# Changes to a minibinder against a Eubacterium minor capsid protein

The target is the minor capsid protein from Eubacterium.

Target sequence: MENDLIAYIAEHVPALKDKIKPVYTSELEQPSMVYGTTPMTTGVVNQTQLNLKILAKDYDACKAMIDAVICALDMSSDMTYRLYRGIRFRATLAGGGEPVAPEAGGSEYFEATLYFIINWRKRNVTG

Starting binder: SENYSPAEERELEANDRAWQLTNRQYQRLLREVGPGVTSEEGWQELARIRQRIFQAILAELRS

The predicted pose of the binder on its target:
């Protein structure tokens, strides 16, 4: 599921291609986004919280990336599931999206976190 | 595309309805309190509240 969601984001926000890493990644290259998931409900339909942290050099770059990710993922429309690779899913933005300036002595990057709730189930793939 | 039992179909339908109703209620909540939220802890609490709303609505739909 995570790999499918990250691939979906990279396909719809090409600037993030090869720049999305899990939150536990080692720092070989500076990612533009780190992600983490928290399962909330399992069953016939699963719900998972997806946290996306955007890292950008300045406020405008951060804001542009926030807007692009929301455009790709926010499906607050009532009925649309996306069929993608091994899953069908829909997502709604639950919060976040305010850029935070770097603090003195800390990161030199603006950061923003987006909190999505993912409603998903596995696709019936060819067997 | 998938074959679901009648019970699973009812569960899918209840989930769809709960998702719709939760999103509407949560957007009203965000309009009221969202501008005051400035911390990761605050957003995590709102996410938990959203899920409580979802589960309450889902439970009503199942009853």
């Amino acid at each position: 599921m995570e790999n499918d969601l990250i691939a979906y984001i990279a396909e719809h926000v090409p600037a993030l291609k090869d720049k999305i890493k899990p939150v536990y990644t080692s720092e070989l290259e500076q990612p533009s986004m780190v992600y983490g998931t928290t399962p909330m409900t399992t069953g016939v339909v699963n719900q998972t919280q997806l946290n996306l942290k955007i890292l950008a050099k300045d406020y405008d770059a951060c804001k542009a990336m926030i807007d692009a990710v929301i455009c790709a993922l926010d499906m607050s429309s009532d009925m649309t599931y996306r069929l993608y690779r091994g899953i069908r899913f829909r997502a709604t933005l639950a919060g976040g999206g305010e850029p935070v300036a770097p603090e003195a002595g800390g990161s030199e990057y603006f950061e923003a976190t987006l909190y999505f709730i993912i409603n998903w189930r596995k696709r019936n793939v060819t067997g | 595309s998938e074959n679901y039992s009648p019970a699973e179909e009812r569960e899918l339908e209840a989930n769809d309805r709960a998702w719709q109703l939760t999103n509407r209620q949560y957007q009203r909540l965000l309009r009221e309190v969202g501008p005051g939220v400035t911390s990761e802890e605050g957003w995590q609490e709102l996410a938990r509240i959203r899920q409580r709303i979802f589960q309450a609505i889902l439970a009503e739909l199942r009853s």

All structures and binding effects here are computed, and confirming them would take experiments.

## 1. Y4->F and F54->I

In the starting binder, our first reference, loop residue Y4 hydrogen-bonds to target R121, and F54 in helix 2 rests against target Q47. The double change is predicted to be strongly deleterious. The mutant cannot be placed reliably on the target. Losing either the tyrosine hydroxyl or the ring at position 54 could be responsible.

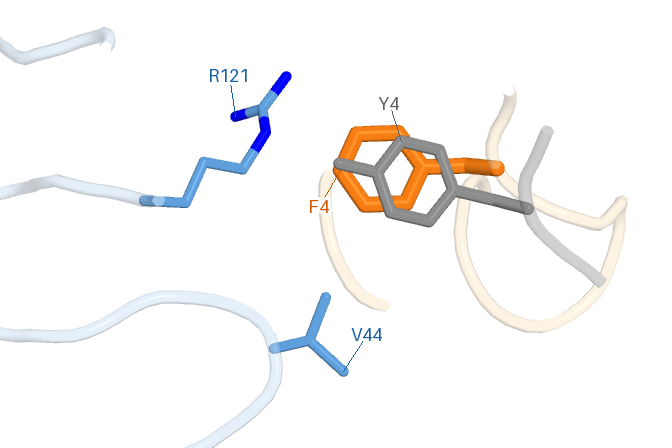
Y4->F overlaid on the reference pose near target V44 and R121, with the old side chain gray, the new one orange and target residues blue. Each close-up shows one of several predicted models, with close polar atoms joined by dashes; some don't hold up in repeat predictions, and the text doesn't count them.

## 2. D16->A

Binder D16, in helix 1, forms a salt bridge with target R90. With alanine, the mutant is far inferior by the score, and no dependable binding mode emerges. Since only the carboxylate is removed, this charge pair probably anchors the helix.

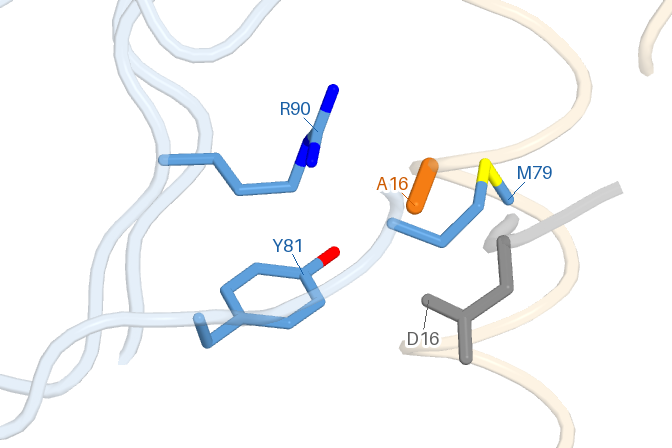
D16->A near target M79, Y81 and R90.

## 3. Q20->F and E40->L

Binder Q20 in helix 1 lies against target M79, while E40 in helix 2 grazes target Y115. The modelled interface deteriorates. F20 still meets M79 and L40 settles against Y115, so the contacts do not explain the decline.

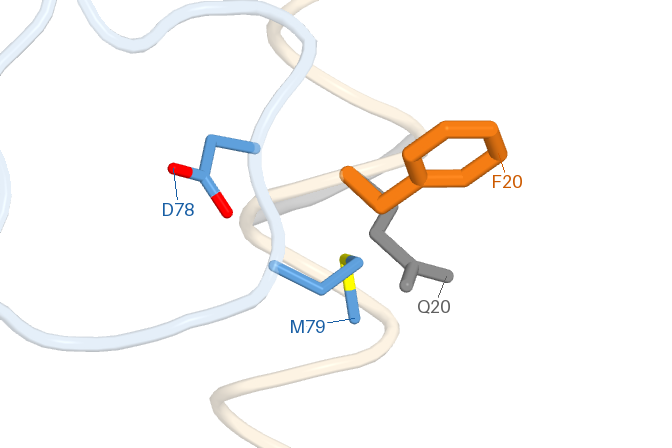
Q20->F beside target D78 and M79.

## 4. L12->I

In helix 1, binder L12 contacts target V44 and R121. Isoleucine is predicted to be beneficial, and this mutant becomes the reference. I12 keeps both partners and adds target V45, suggesting that branching nearer the backbone fits this pair of loop valines. Nearby, binder E8 replaces E11 against V44, and binder N15 loses its hydrogen bond to target N119.

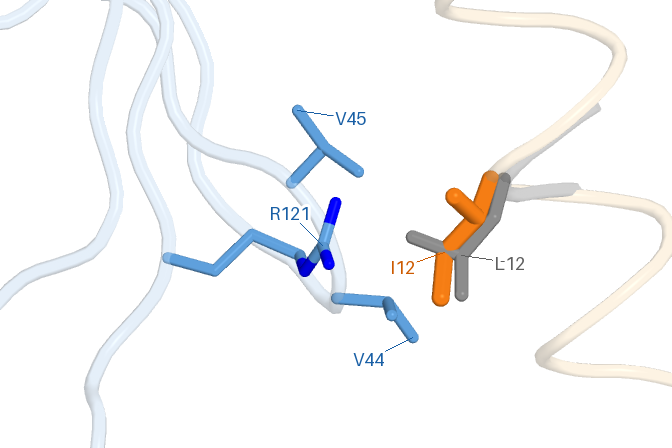
L12->I with target V44, V45 and R121.

## 5. E2->D and R50->Y

Binder loop residue E2 makes a salt bridge with target R88. R50, in helix 2, hydrogen-bonds to target Q47 and leans on I117. The pair is predicted to be neutral, so the reference stands. D2 preserves the bridge, and Y50 contacts target T92 and I117. That packing may offset the missing hydrogen bond and the contacts lost by binder W19 and F54.

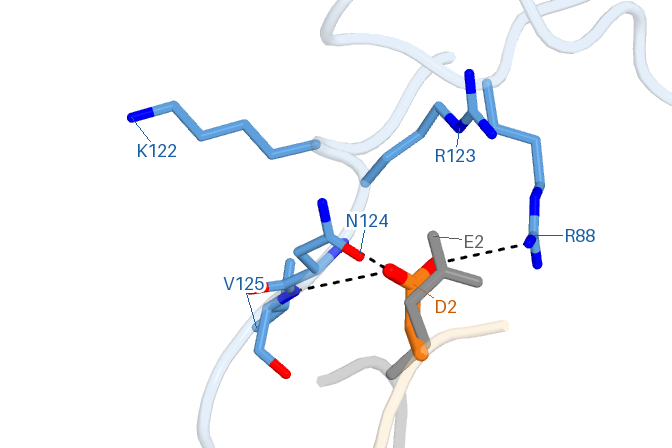
E2->D near target R88 and N124.

## 6. W19->F and N23->H

Binder W19, in helix 1, spreads across target Q47, R90, A91, T92, I117 and N119. One turn along, N23 touches target T92. The modelled interface improves, and both changes enter the reference.

F19 trades target A91 for M79, H23 adds target S76 and M79, and binder D16 gains a backbone hydrogen bond to R90. The smaller ring at position 19 may let the helix sit more snugly, though neither change can be credited alone.

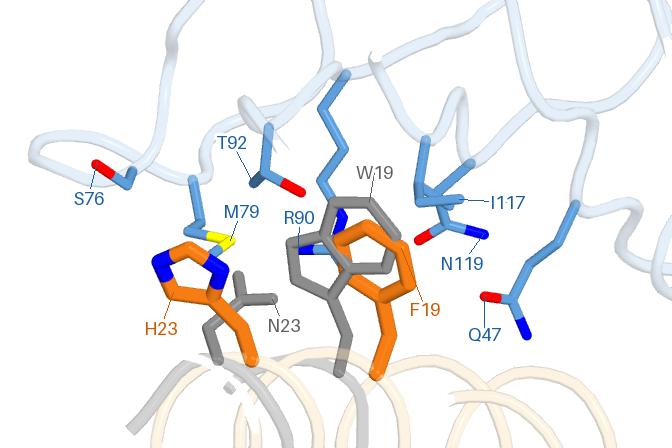
W19->F and N23->H among target Q47, S76, M79, R90, T92, I117 and N119.

## 7. S1->N

The binder's first residue only brushes target N124. Asparagine leaves the score essentially unchanged and is not kept. Its contact is just as marginal, as might be expected at a chain end.

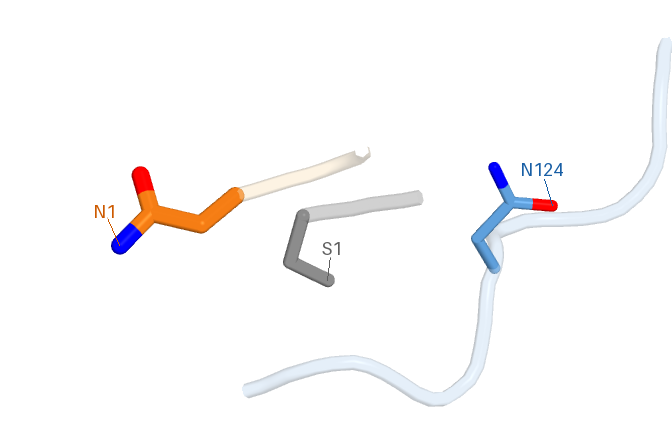
S1->N beside target N124.

## 8. R50->S

Serine replaces the binder arginine that reaches target Q47 and I117. The modelled interface deteriorates sharply. S50 makes no lasting contact, and binder F19 also loses touch with Q47. This position seems to need a side chain long enough to span the gap, as both arginine and tyrosine are.

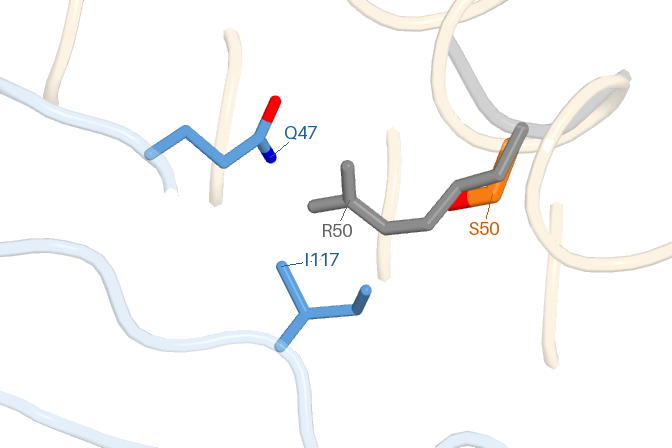
R50->S facing target Q47 and I117.

## 9. F19->N and E40->Y

Binder F19 covers the target patch around R90, T92 and I117, while E40 skims target Y115. This mutant is far inferior by the score. N19 hydrogen-bonds to target Q47 and N119, and Y40 lies against Y115, but the phenyl ring's packing disappears, along with binder D16's salt bridge. The new hydrogen bonds probably cannot replace that buried surface, although Y40 may share the blame.

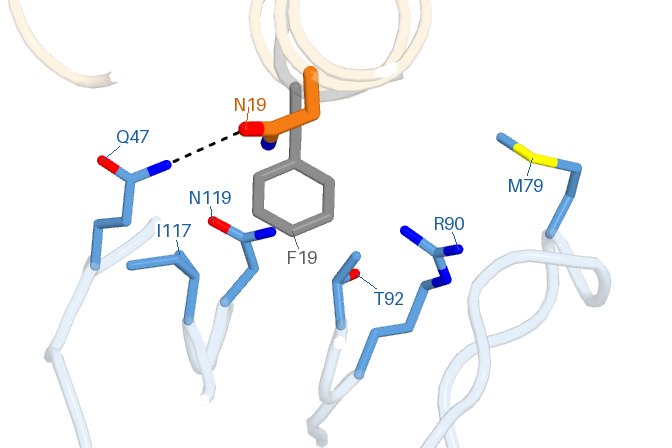
F19->N among target Q47, M79, R90, T92, I117 and N119.

## 10. N15->I

Binder N15, in helix 1, sits against target V45. Isoleucine is predicted to be strongly deleterious. It still touches V45, but binder H23 loses target M79 and binder F54 loses target Q47. A nonpolar, beta-branched residue here may disturb how both helices sit.

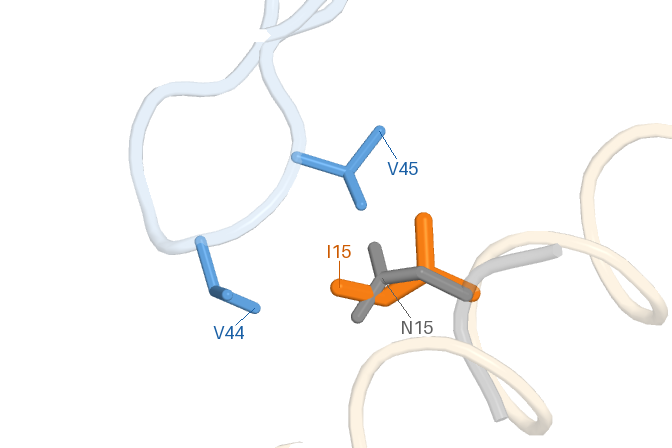
N15->I next to target V44 and V45.

## 11. W43->T and A47->E

In helix 2, binder W43 covers target G95, G96 and Y115, and A47 just reaches target M40 and Q49. The modelled interface deteriorates greatly. E47 contacts M40, while T43 retains only Y115. Glycines leave backbone exposed for a flat ring to lie on, so uncovering them is a plausible cost, though the added charge could also matter.

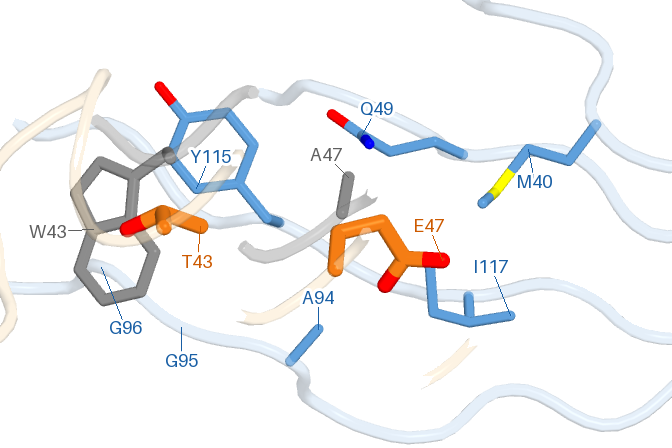
W43->T and A47->E with target M40, Q49, G95, G96 and Y115.

## 12. Q20->E and A47->L

Both binder residues make only glancing contacts in the reference: Q20 with target M79 and R90, and A47 with target M40 and Q49. The mutant is superior by the score and becomes the reference.

E20 presses against M79 and R90, giving that arginine a second salt bridge. L47 reaches target Q49 and Y115, and binder H23 gains a hydrogen bond to target S76. Charge pairing and fuller packing may both contribute.

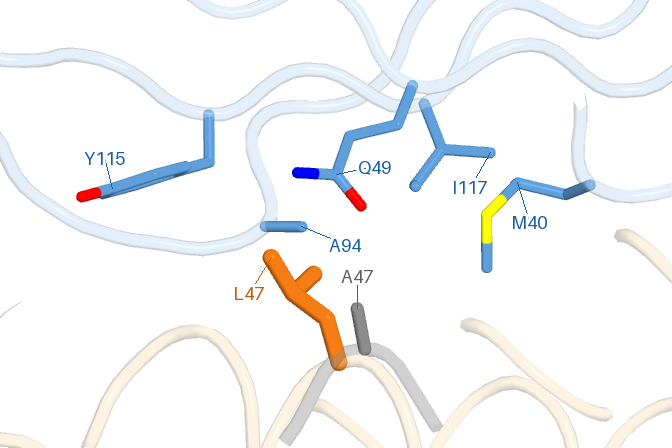
A47->L near target M40, Q49 and Y115.

## 13. D16->W and H23->Q

Binder D16 now hydrogen-bonds to target Y81 as well as pairing with R90, and H23 contacts target S76, M79 and T92. The combination is predicted to be deleterious. W16 keeps the backbone hydrogen bond and lies against target Y81, R90 and N119, perhaps partly compensating for the lost salt bridge as alanine cannot. Q23 hydrogen-bonds to S76 and T92 but leaves M79.

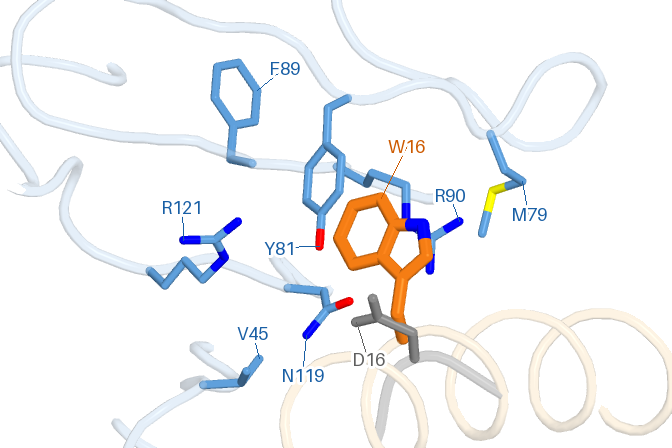
D16->W among target Y81, R90 and N119.

## 14. Y4->Q and H23->F

Binder Y4 touches target V44 and hydrogen-bonds to R121, while H23 hydrogen-bonds to target S76. The mutant scores about level with the reference, which stays. Q4 scarcely reaches R121, and F23 keeps histidine's packing without its hydrogen bond. Neither bond appears essential, which casts suspicion on F54->I in the first mutant.

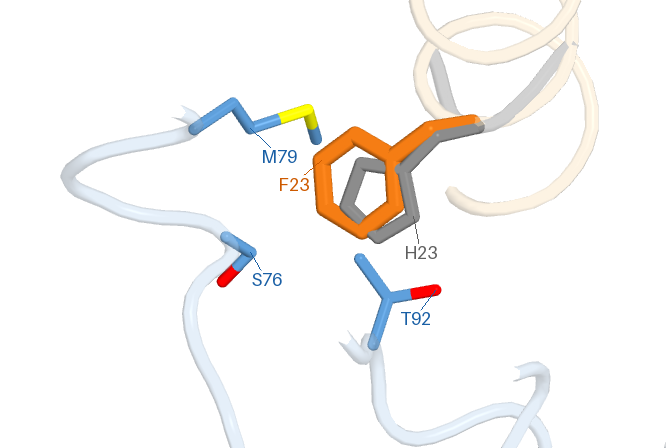
H23->F against target S76, M79 and T92.

## 15. N15->H and H23->S

Binder N15 touches target V45, and H23 spans target S76, M79 and T92. These changes are predicted to be neutral and are not carried forward. H15 adds target Q47, while S23 keeps only faint contacts. A gain may balance a loss, or both positions may simply tolerate these polar replacements.

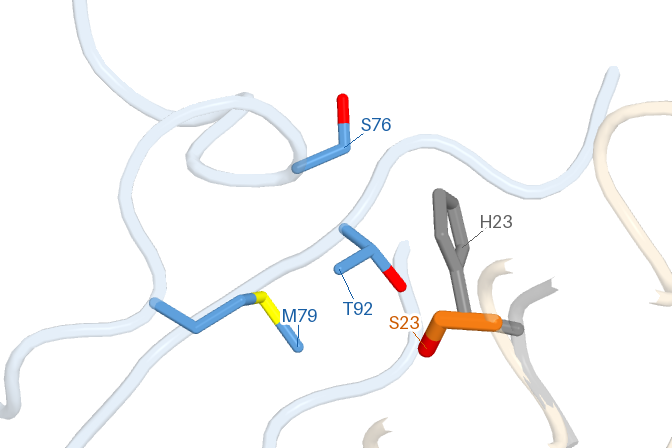
H23->S near target S76, M79 and T92.

## 16. E2->D and H23->V

Binder E2 pairs with target R88 and touches N124, while H23 bonds to target S76. The modelled interface holds about steady, and the reference is retained. This time D2 loses the salt bridge, and V23 contacts only target M79 and T92. The terminal charge pair therefore looks dispensable.

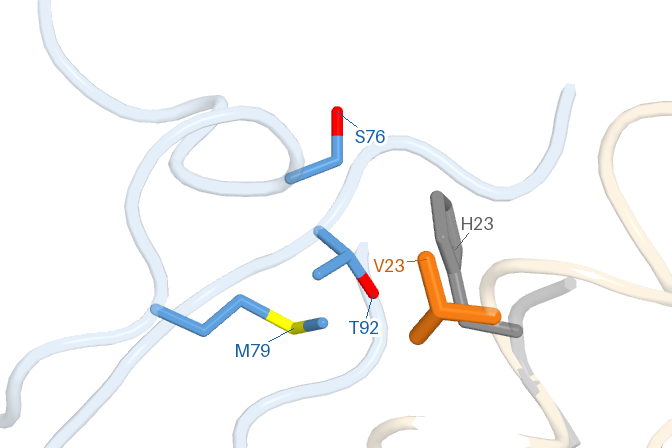
H23->V beside target S76, M79 and T92.

## 17. E40->D

Binder E40 makes a slight contact with target Y115. Shortening it is predicted to be neutral, so glutamate stays. D40 gains a hydrogen bond to Y115, which may do little more than replace bonds to water.

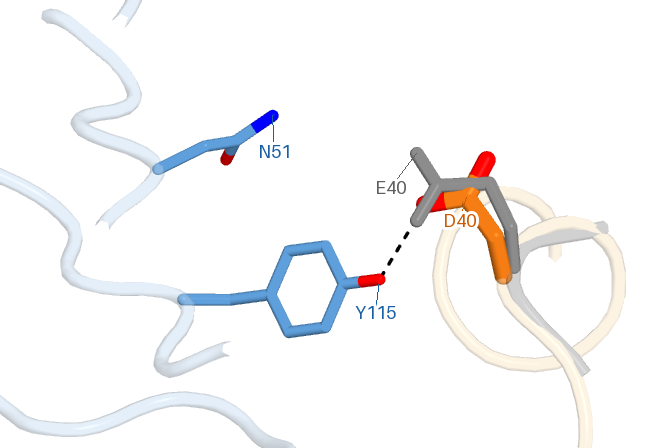
E40->D near target N51 and Y115.

## 18. F19->Q and W43->H

Binder F19 occupies the patch around target T92 and I117, and W43 lies over target G95, G96 and Y115. The mutant is inferior by the score. Q19 hydrogen-bonds to target Y81, R90 and N119 but sheds most of the packing, H43 touches only Y115, and binder D16 loses its salt bridge. Again, polar contacts seem a poor substitute for broad aromatic coverage.

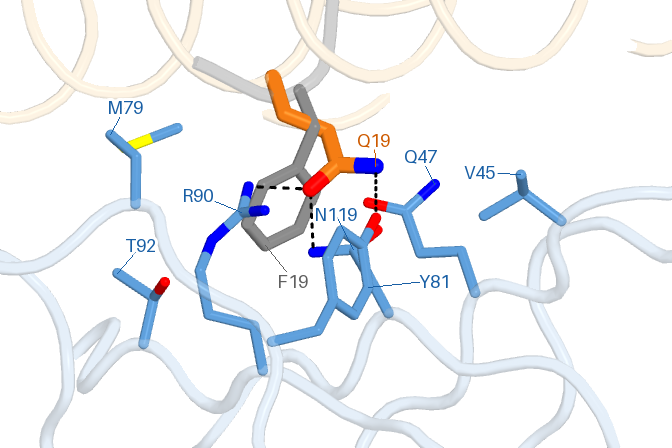
F19->Q among target Q47, Y81, R90, T92 and N119.

## What the predictions favor

The best design is mutant 12, which carries L12->I, W19->F, Q20->E, N23->H and A47->L and is far superior to the start by the score.

Final binder: SENYSPAEEREIEANDRAFELTHRQYQRLLREVGPGVTSEEGWQELLRIRQRIFQAILAELRS

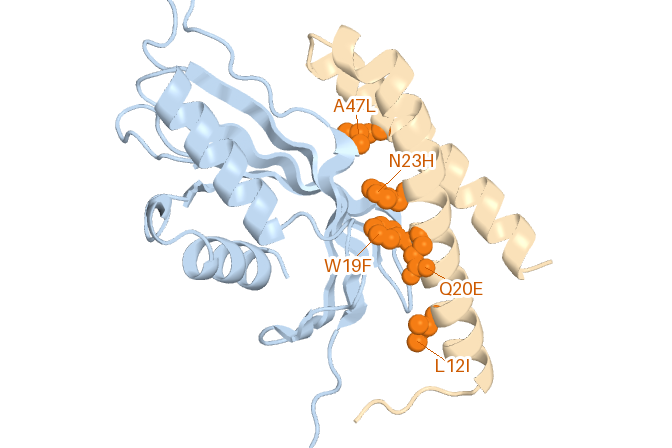
The final complex, with the target pale blue, the binder pale orange and side chains that differ from the start as orange spheres.

On binder helix 1, the predictions favor aspartate at position 16 facing target R90, isoleucine at 12 against target V44 and V45, and phenylalanine at 19 across the target's strands. On helix 2, they favor a long side chain at 50, tryptophan at 43 over the target's glycines, and probably phenylalanine at 54. A second acid at 20 and leucine at 47 are favored together. The evidence for positions 19, 43 and 54 likewise comes from paired changes and is less certain.

Binder positions 1, 2, 4, 23 and 40 appear more forgiving. The predictions argue against removing the acid at 16, placing isoleucine at 15, cutting position 50 down to serine, or exchanging the rings at 19 and 43 for smaller polar side chains, even when new hydrogen bonds form.